# Mutating a nanobody against ribosomal protein bS6

The target is small ribosomal subunit protein bS6, from the Terrabacteria group: MNKYEVMFIVRPDMEEAEIKKTADDMKKVLADNGAKFLEEKSLGQKELAYEINKFKTGYYYLFVVEAESKATKEFDRVARINESLLRHLVVKVED

The starting binder is a nanobody (VHH): EVQLVESGGRLVRTGGSLRLSCAASGFVSVIRMSGWFRQAPGKEREVVAAIVPEIAVIWHADSVKGRFTISRDNAKNTVYLQMNSLKPEDTAVYYCAASRTLRTDEEYWNYWGQGTQVTVSS

Predicted starting complex, target first:
Amino acid sequence: MNKYEVMFIVRPDMEEAEIKKTADDMKKVLADNGAKFLEEKSLGQKELAYEINKFKTGYYYLFVVEAESKATKEFDRVARINESLLRHLVVKVED
Amino acid sequence: EVQLVESGGRLVRTGGSLRLSCAASGFVSVIRMSGWFRQAPGKEREVVAAIVPEIAVIWHADSVKGRFTISRDNAKNTVYLQMNSLKPEDTAVYYCAASRTLRTDEEYWNYWGQGTQVTVSS
Repeated sequence: MNKYEVMFIVRPDMEEAEIKKTADDMKKVLADNGAKFLEEKSLGQKELAYEINKFKTGYYYLFVVEAESKATKEFDRVARINESLLRHLVVKVED
Repeated sequence: EVQLVESGGRLVRTGGSLRLSCAASGFVSVIRMSGWFRQAPGKEREVVAAIVPEIAVIWHADSVKGRFTISRDNAKNTVYLQMNSLKPEDTAVYYCAASRTLRTDEEYWNYWGQGTQVTVSS
């Protein structure tokens, strides 16, 4: 088990419920692959450093999990094909 | 080891502009997030802005939103804070900081500069 920080950005042009469902679906990907959630934060709507698909903002989420690499690899795979996600980043915590 | 060196702080008039710079050196590949904090006299230090360049994430505190802009020059390992429409309330020591993580609470920031004084006159 390793500690991971998972950040992703959901496109802003959807209803609040659909944005939340997108985030819940991404949480489920990690949970279904054995991740234990230490923290879950909805960081709200934030600016982007540059436009992504003509959007200047997005909804930011941060999960802190303990998981095997299989869970984060599956998260990455699903995130790459999820059209509602603008960006994602998985960081292994090595403290 | 990572070292951060701020520059650019000075006295400016209300309504003026100022650009702060923070040069990072040493083992900079460990840095995931960079940011600016400030501490006004008699107040606790507060985050002003942060950037996660790998995914184009930026964040500004509500008190400076629309007036301050964080940016980064990856080739120079330098983070900037462009400060416009300055107010006397922006008077503070501004600190550059960097983190190995994506967690934003002050306790997770690993590296700190020495600070640069910004003074905004009435």

The site lies mostly on the target's strands. Hydrophobic M7, L89 and V91 are accompanied by charged E5, E39 and K41, while K46 to Y50 run from a strand into a loop. The nanobody meets this surface mainly through its CDR2 and CDR3 loops.

Nothing here was tested in an assay: structures and effects on binding are all model predictions. Each mutant is made from the parent sequence, meaning the best design so far, and compared with it. Numbering is sequential along each chain, with no antibody scheme, and residues below are the binder's unless marked as the target's.

## 1. T101G

T101 in CDR3 rests against target E5. What happens when its side chain is removed?

Prediction: A large gain, and T101G joins the parent sequence. G101 only grazes target E5 and V91, but L102 now packs against that glutamate and R103 forms a backbone hydrogen bond to it. Glycine probably gives its neighbours the room or flexibility to settle onto the strand.

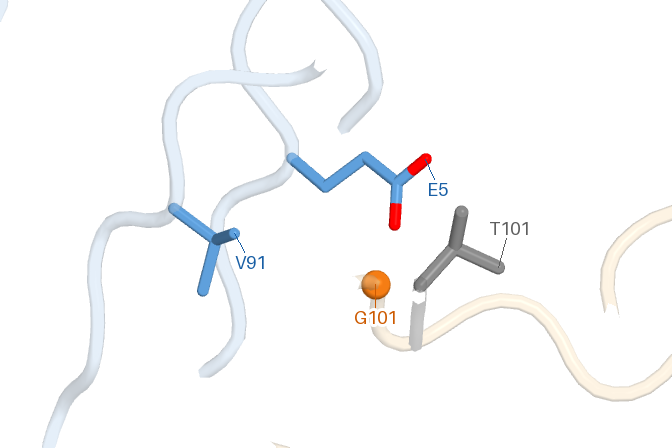
T101G beside target E5 and V91, with the old side chain gray, the new residue orange and target residues blue. Here and below, any dashes link polar atoms that lie close in one sampled model; only those that persist from model to model count as bonds in the text.

## 2. L102K + R103K

L102 contacts target E5, M7, L89 and V91, while R103 lies against target V64 and forms salt bridges with target E5 and E39. Can lysines stand in for both?

Prediction: The loss is large, and the binder cannot be placed reliably. Lysine may be costly among hydrophobic groups at 102, or a poor substitute for arginine's hydrogen bonding at 103. The pair does not separate these possibilities.

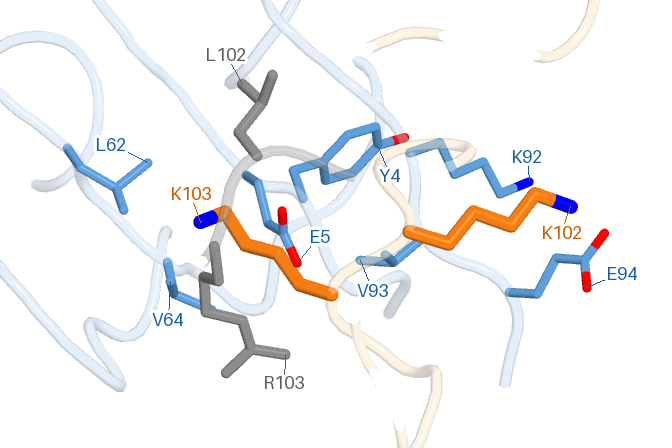
L102K + R103K laid onto the parent's pose, near target E5, L62 and V64.

## 3. R32Y + R103G

R32 in CDR1 leans on target V91, and R103 pairs with target E5 and E39. How do tyrosine and glycine fare in their places?

Prediction: A large loss, with no dependable model of the complex. Removing the salt bridges of R103 is a plausible cause, though R32Y may contribute.

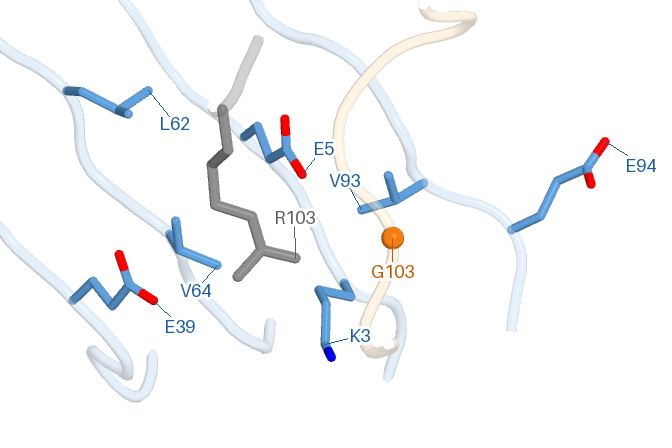
R103G superimposed on the parent's pose, with target K3, E5, E39 and V64.

## 4. R100G

R100 in CDR3 only brushes target V91. Does replacing it with glycine matter?

Prediction: Binding is essentially unchanged, so the parent sequence stays. G100 makes the same faint contact, suggesting that this arginine's side chain adds little to the interface.

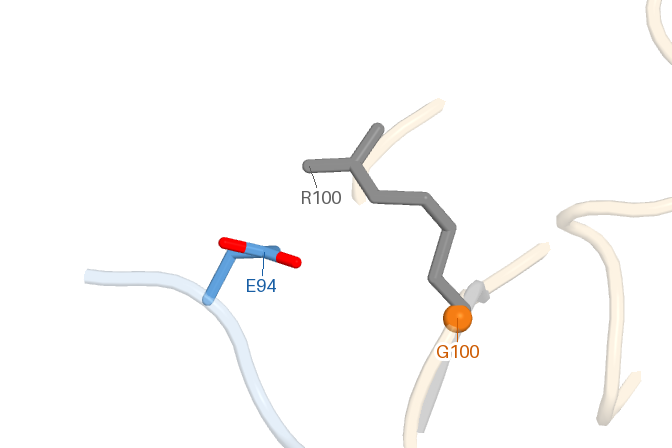
R100G shown with target E94.

## 5. I55F

I55 in CDR2 nestles against target M7, R87, H88 and L89. What does an aromatic ring do here?

Prediction: It brings a large loss. F55 keeps those partners and also reaches target F8 and I9, but E54 leaves target L89, and V57 leaves target M7 and I9. The ring seems to make room for itself at its neighbours' expense.

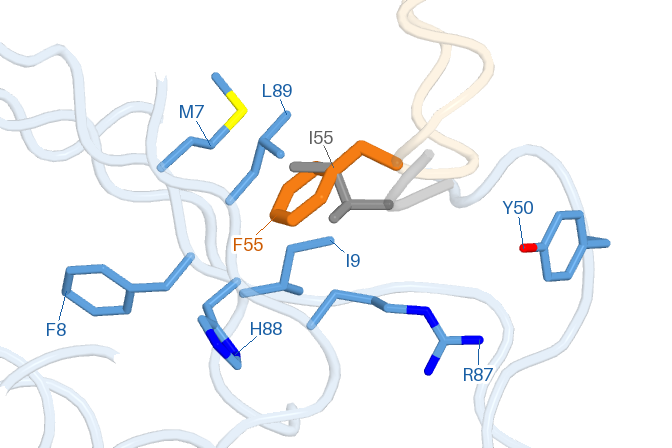
I55F among target M7, F8, I9, R87, H88 and L89.

## 6. I58L + E107K

I58 in CDR2 lies along target E47, L48 and A49, with a backbone hydrogen bond to target Y60. E107 in CDR3 has no lasting contact. What follows from reshaping one and reversing the other's charge?

Prediction: A gain, and both mutations are carried forward. L58 keeps the same partners, and K107 finds no steady one. Elsewhere, E54 and A56 add backbone hydrogen bonds to target Y50, and R103 adds a salt bridge to target D95. A subtle shift in CDR2 or a more favorable overall charge could be responsible.

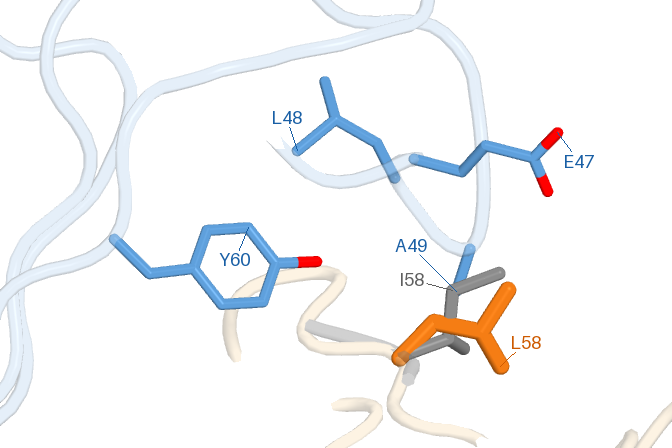
I58L alongside target E47, L48, A49 and Y60.

## 7. V57A + W59L

In CDR2, V57 touches target M7, I9 and Y60, and W59 rests on target K46. What if both shrink?

Prediction: The pair yields a gain and enters the parent sequence. A57 packs only against target Y60, and L59 still meets target K46. I51 loosens from target A49, and P53 and E54 lose backbone hydrogen bonds to target Y50. These thinner contacts do not explain the gain, though relief of crowding is possible.

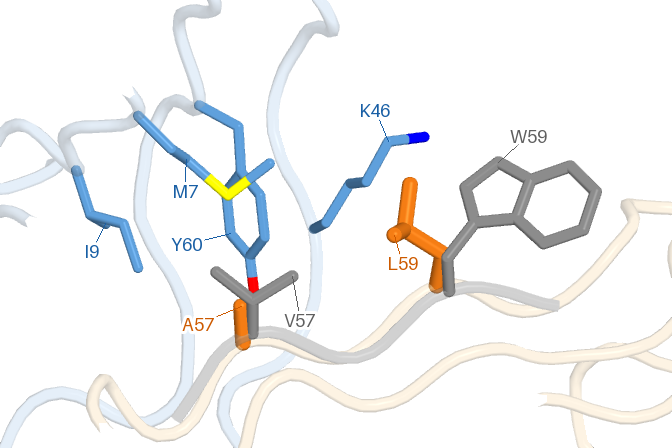
V57A + W59L with target M7, I9, K46 and Y60.

## 8. L58I + L102W

L58 lines target E47 to A49, and L102 sits against target E5, M7, L89 and V91. How does restoring isoleucine at 58 combine with tryptophan at 102?

Prediction: A large loss results. I58 matches leucine's contacts, while W102 extends to target V6, L62 and V90, and I55 slips off target H88. Tryptophan may be too bulky despite its wider reach, although its effect is not isolated.

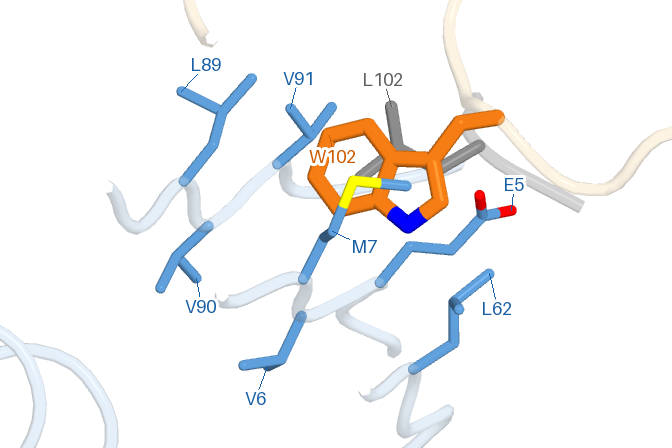
L102W against target E5, V6, M7, L62 and L89 to V91.

## 9. I55T

I55 covers target M7, R87, H88 and L89. Can threonine, also branched but smaller and polar, do the same job?

Prediction: A loss. T55 retains target M7, R87 and L89 but gives up target H88, and L59 leaves target K46. Nearby residues add contacts with target L48 to Y50, but these apparently cannot make up for less hydrophobic packing at 55.

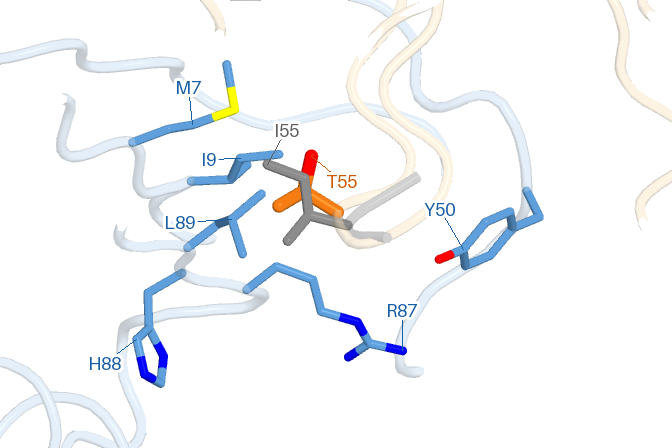
I55T facing target M7, R87, H88 and L89.

## 10. E54A + L59F

E54 lies against target L89, and L59 against target K46. What comes of shortening the first and enlarging the second?

Prediction: Neither gain nor loss, and the mutations are not kept. A54 and F59 only skim their respective partners, which suggests that neither contact contributes much.

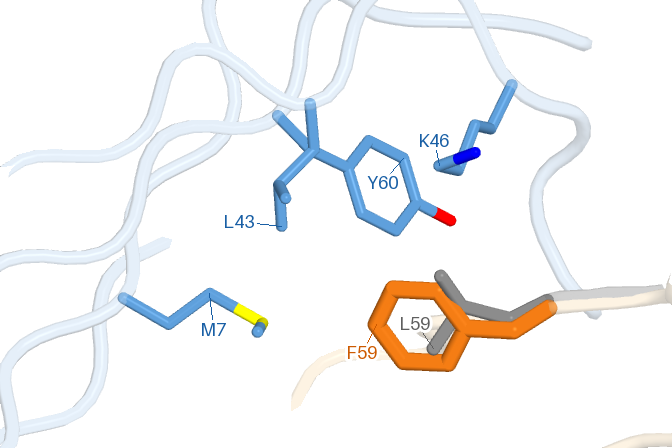
L59F near target M7, L43, K46 and Y60.

## 11. I51L

I51 in CDR2 makes glancing contact with target A49. Does moving its branch point make a difference?

Prediction: The mutant is level with the parent sequence, which is retained. L51 touches target A49 just as lightly, so the target probably has little means of distinguishing the two isomers.

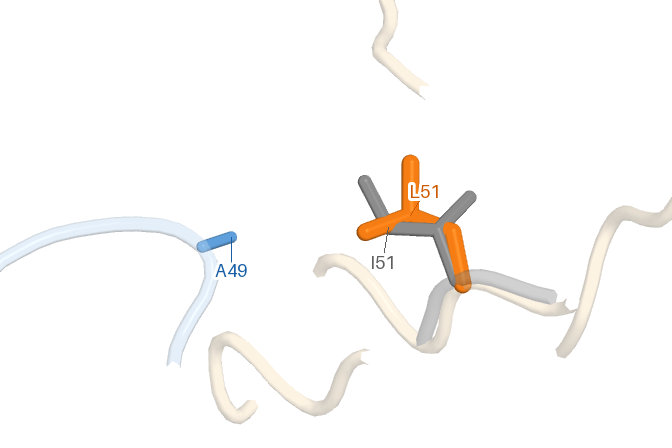
I51L next to target A49.

## 12. V52I + I55N

V52 hardly reaches target L89, whereas I55 packs against target M7 and R87 to L89. What is the effect of a larger residue at 52 and an amide at 55?

Prediction: Together they cause a large loss. The binder's new I52 touches target M7, but N55 keeps only target R87 and L89. A polar group on this hydrophobic patch is the likely problem, in line with I55T, though V52I may share the blame.

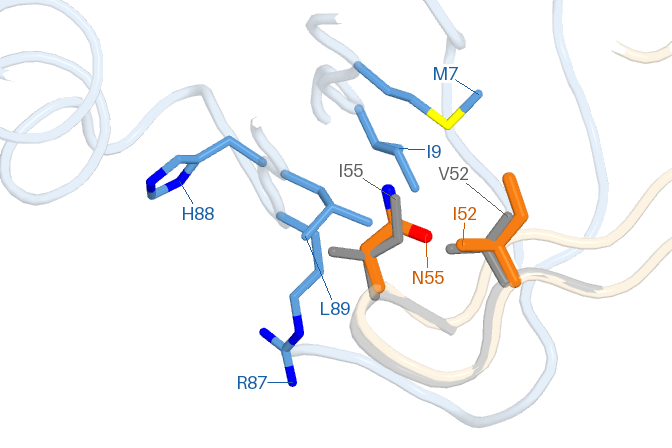
V52I + I55N with target M7, I9, R87, H88 and L89.

## 13. R32K + M33L

In CDR1, R32 contacts target V91, and M33 has no stable partner on the target. How do two conservative mutations play out?

Prediction: Little changes, and the parent sequence stands. K32 still rests on target V91, presumably because lysine offers a similar aliphatic stem. I55 loses target H88 and L59 loses target K46, at no evident cost.

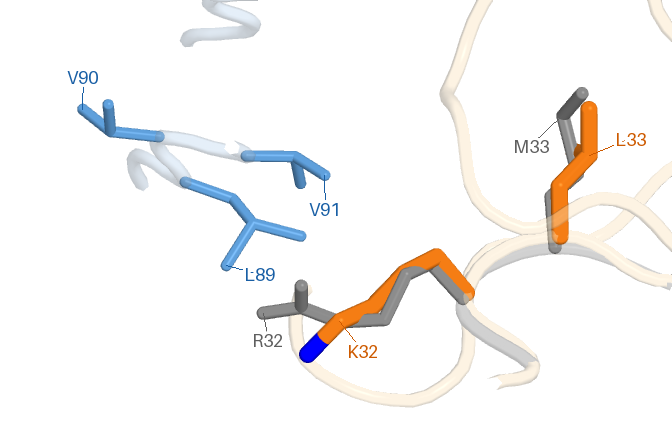
R32K + M33L beside target L89, V90 and V91.

## 14. A56M + A57I

A56 touches target Y50 and shares a backbone-to-backbone hydrogen bond with target A49. A57 meets target Y60. What happens when both grow?

Prediction: There is a large loss. M56 adds packing against target A49 and I57 reaches target M7 and I9, but L58 loses its backbone hydrogen bond to target Y60. Bulk at one or both positions may push the CDR2 backbone out of place.

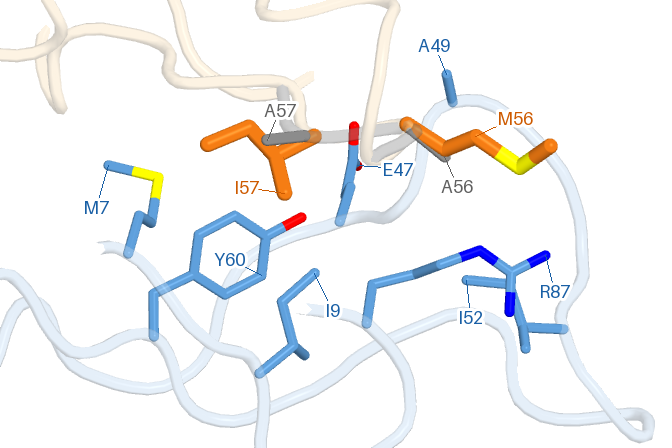
A56M + A57I among target M7, I9, A49 and Y60.

## 15. E54F + L102K

E54 and L102 both touch target L89, and L102 also contacts target E5, M7 and V91. How does the binder respond to a ring at 54 and a charge at 102?

Prediction: With a large loss, and its position on the target becomes uncertain. Both mutants containing L102K behave this way, pointing to a charge that is unwelcome on the hydrophobic patch, though neither tests it alone.

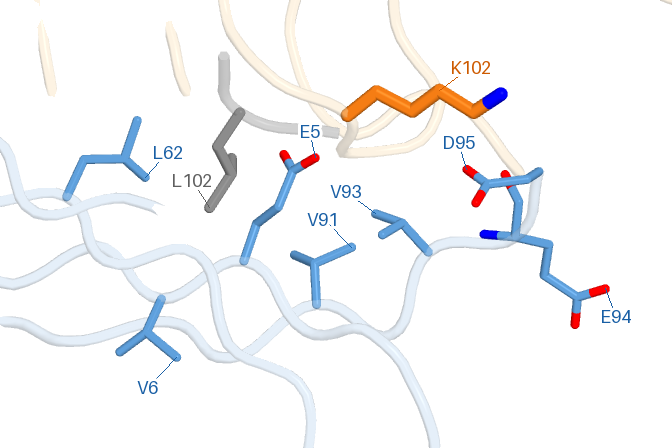
L102K overlaid on the parent's pose, near target E5, V6, L62 and V91.

## 16. A56G + L58I

A56 rests its methyl group by target Y50, and L58 runs along target E47 to A49. What do glycine and isoleucine change?

Prediction: No appreciable gain or loss, so neither is adopted. G56 keeps the bond to target A49 and trades packing on target Y50 for a backbone hydrogen bond, while I58 preserves leucine's contacts. Unless opposing effects cancel, the methyl group is dispensable and either isomer serves at 58.

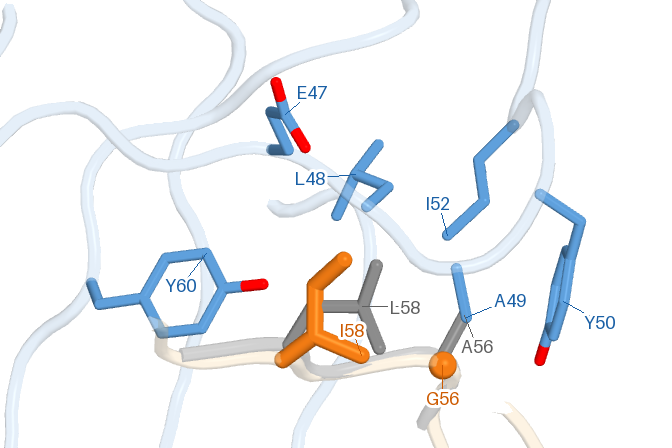
A56G + L58I along target E47 to Y50, with target Y60.

## 17. L59Q + R103Y

L59 touches target K46. R103 forms salt bridges with target E5 and E39, but also lies near the like charge of target K3. How do neutral, polar replacements compare?

Prediction: They produce a loss. Q59 still contacts target K46, while Y103 hydrogen bonds to target E39 and K41 and packs against target L62 and V64. These contacts probably fall short of arginine's salt bridges and backbone bond to target E5, though L59Q is not ruled out.

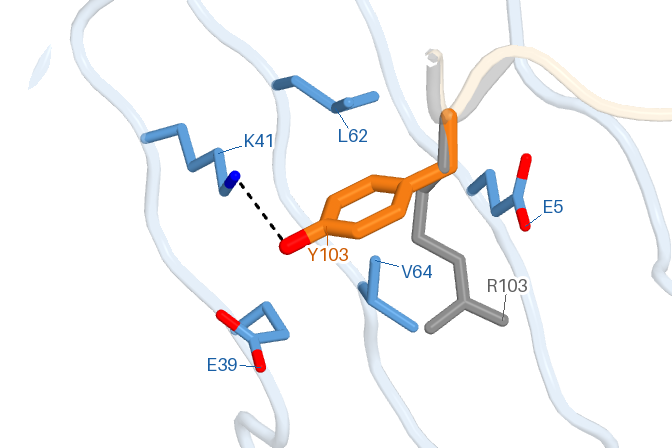
R103Y with target E5, E39, K41, L62 and V64.

## 18. G101D

G101 sits lightly by target E5, V91 and V93. What does aspartate do in this space?

Prediction: The outcome is a loss. D101 presses its negative charge against target E5, and R103 loses both its backbone bond to that residue and its salt bridge to target E39. Repulsion may contribute, but neutral threonine also trailed glycine, so a side chain here may itself be the obstacle.

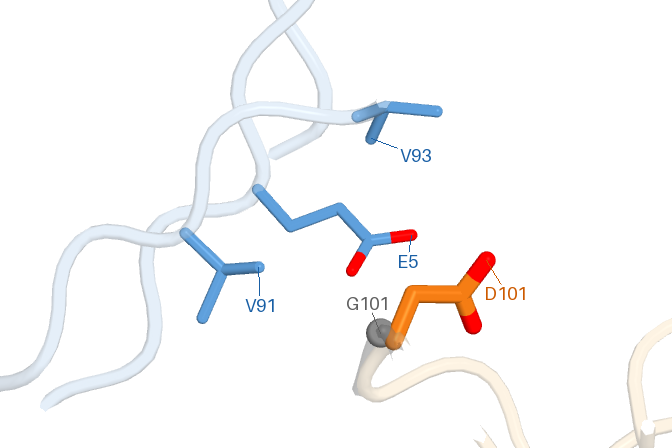
G101D beside target E5, V91 and V93.

## The resulting design

The best design is mutant 7, which carries V57A + I58L + W59L + T101G + E107K. It shows a large predicted gain over the start, and its interface is modelled with confidence.

Its sequence is: EVQLVESGGRLVRTGGSLRLSCAASGFVSVIRMSGWFRQAPGKEREVVAAIVPEIAALLHADSVKGRFTISRDNAKNTVYLQMNSLKPEDTAVYYCAASRGLRTDEKYWNYWGQGTQVTVSS

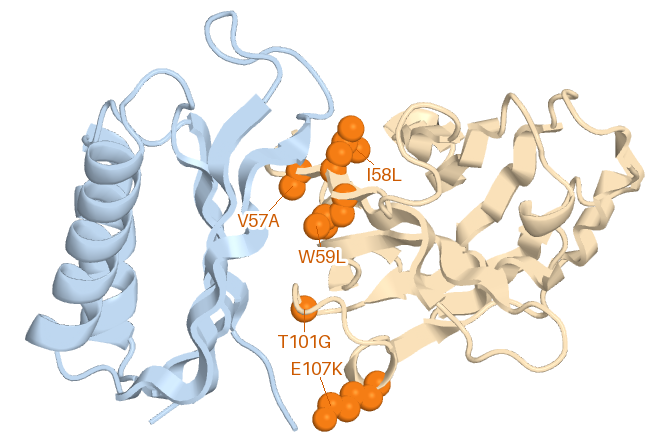
The whole final complex, with the target pale blue, the binder pale orange and side chains that differ from the start as orange spheres.

## What this target wants from a binder

The predictions favor medium-sized aliphatic side chains on the patch around target M7 and L89, supplied by I55 and L102. They also favor arginine at 103, paired with target E5 and E39, and glycine at 101, which appears to let CDR3 lie close to the strand.

In CDR2, they favor small residues at 56 and 57 and leucine or isoleucine at 58, preserving backbone hydrogen bonds to target A49 and Y60. Positions 32, 33, 51 and 100 seem tolerant of the mutations tried, as do 54 and 59 of alanine and phenylalanine respectively.

The changes to avoid are those that accompany predicted losses: aromatic or polar residues at 55 and 102, added bulk across 56 and 57, threonine or aspartate at 101, and replacement of R103. In these models, a side chain that leaves its neighbours well seated tends to serve better than one that simply touches more of the target.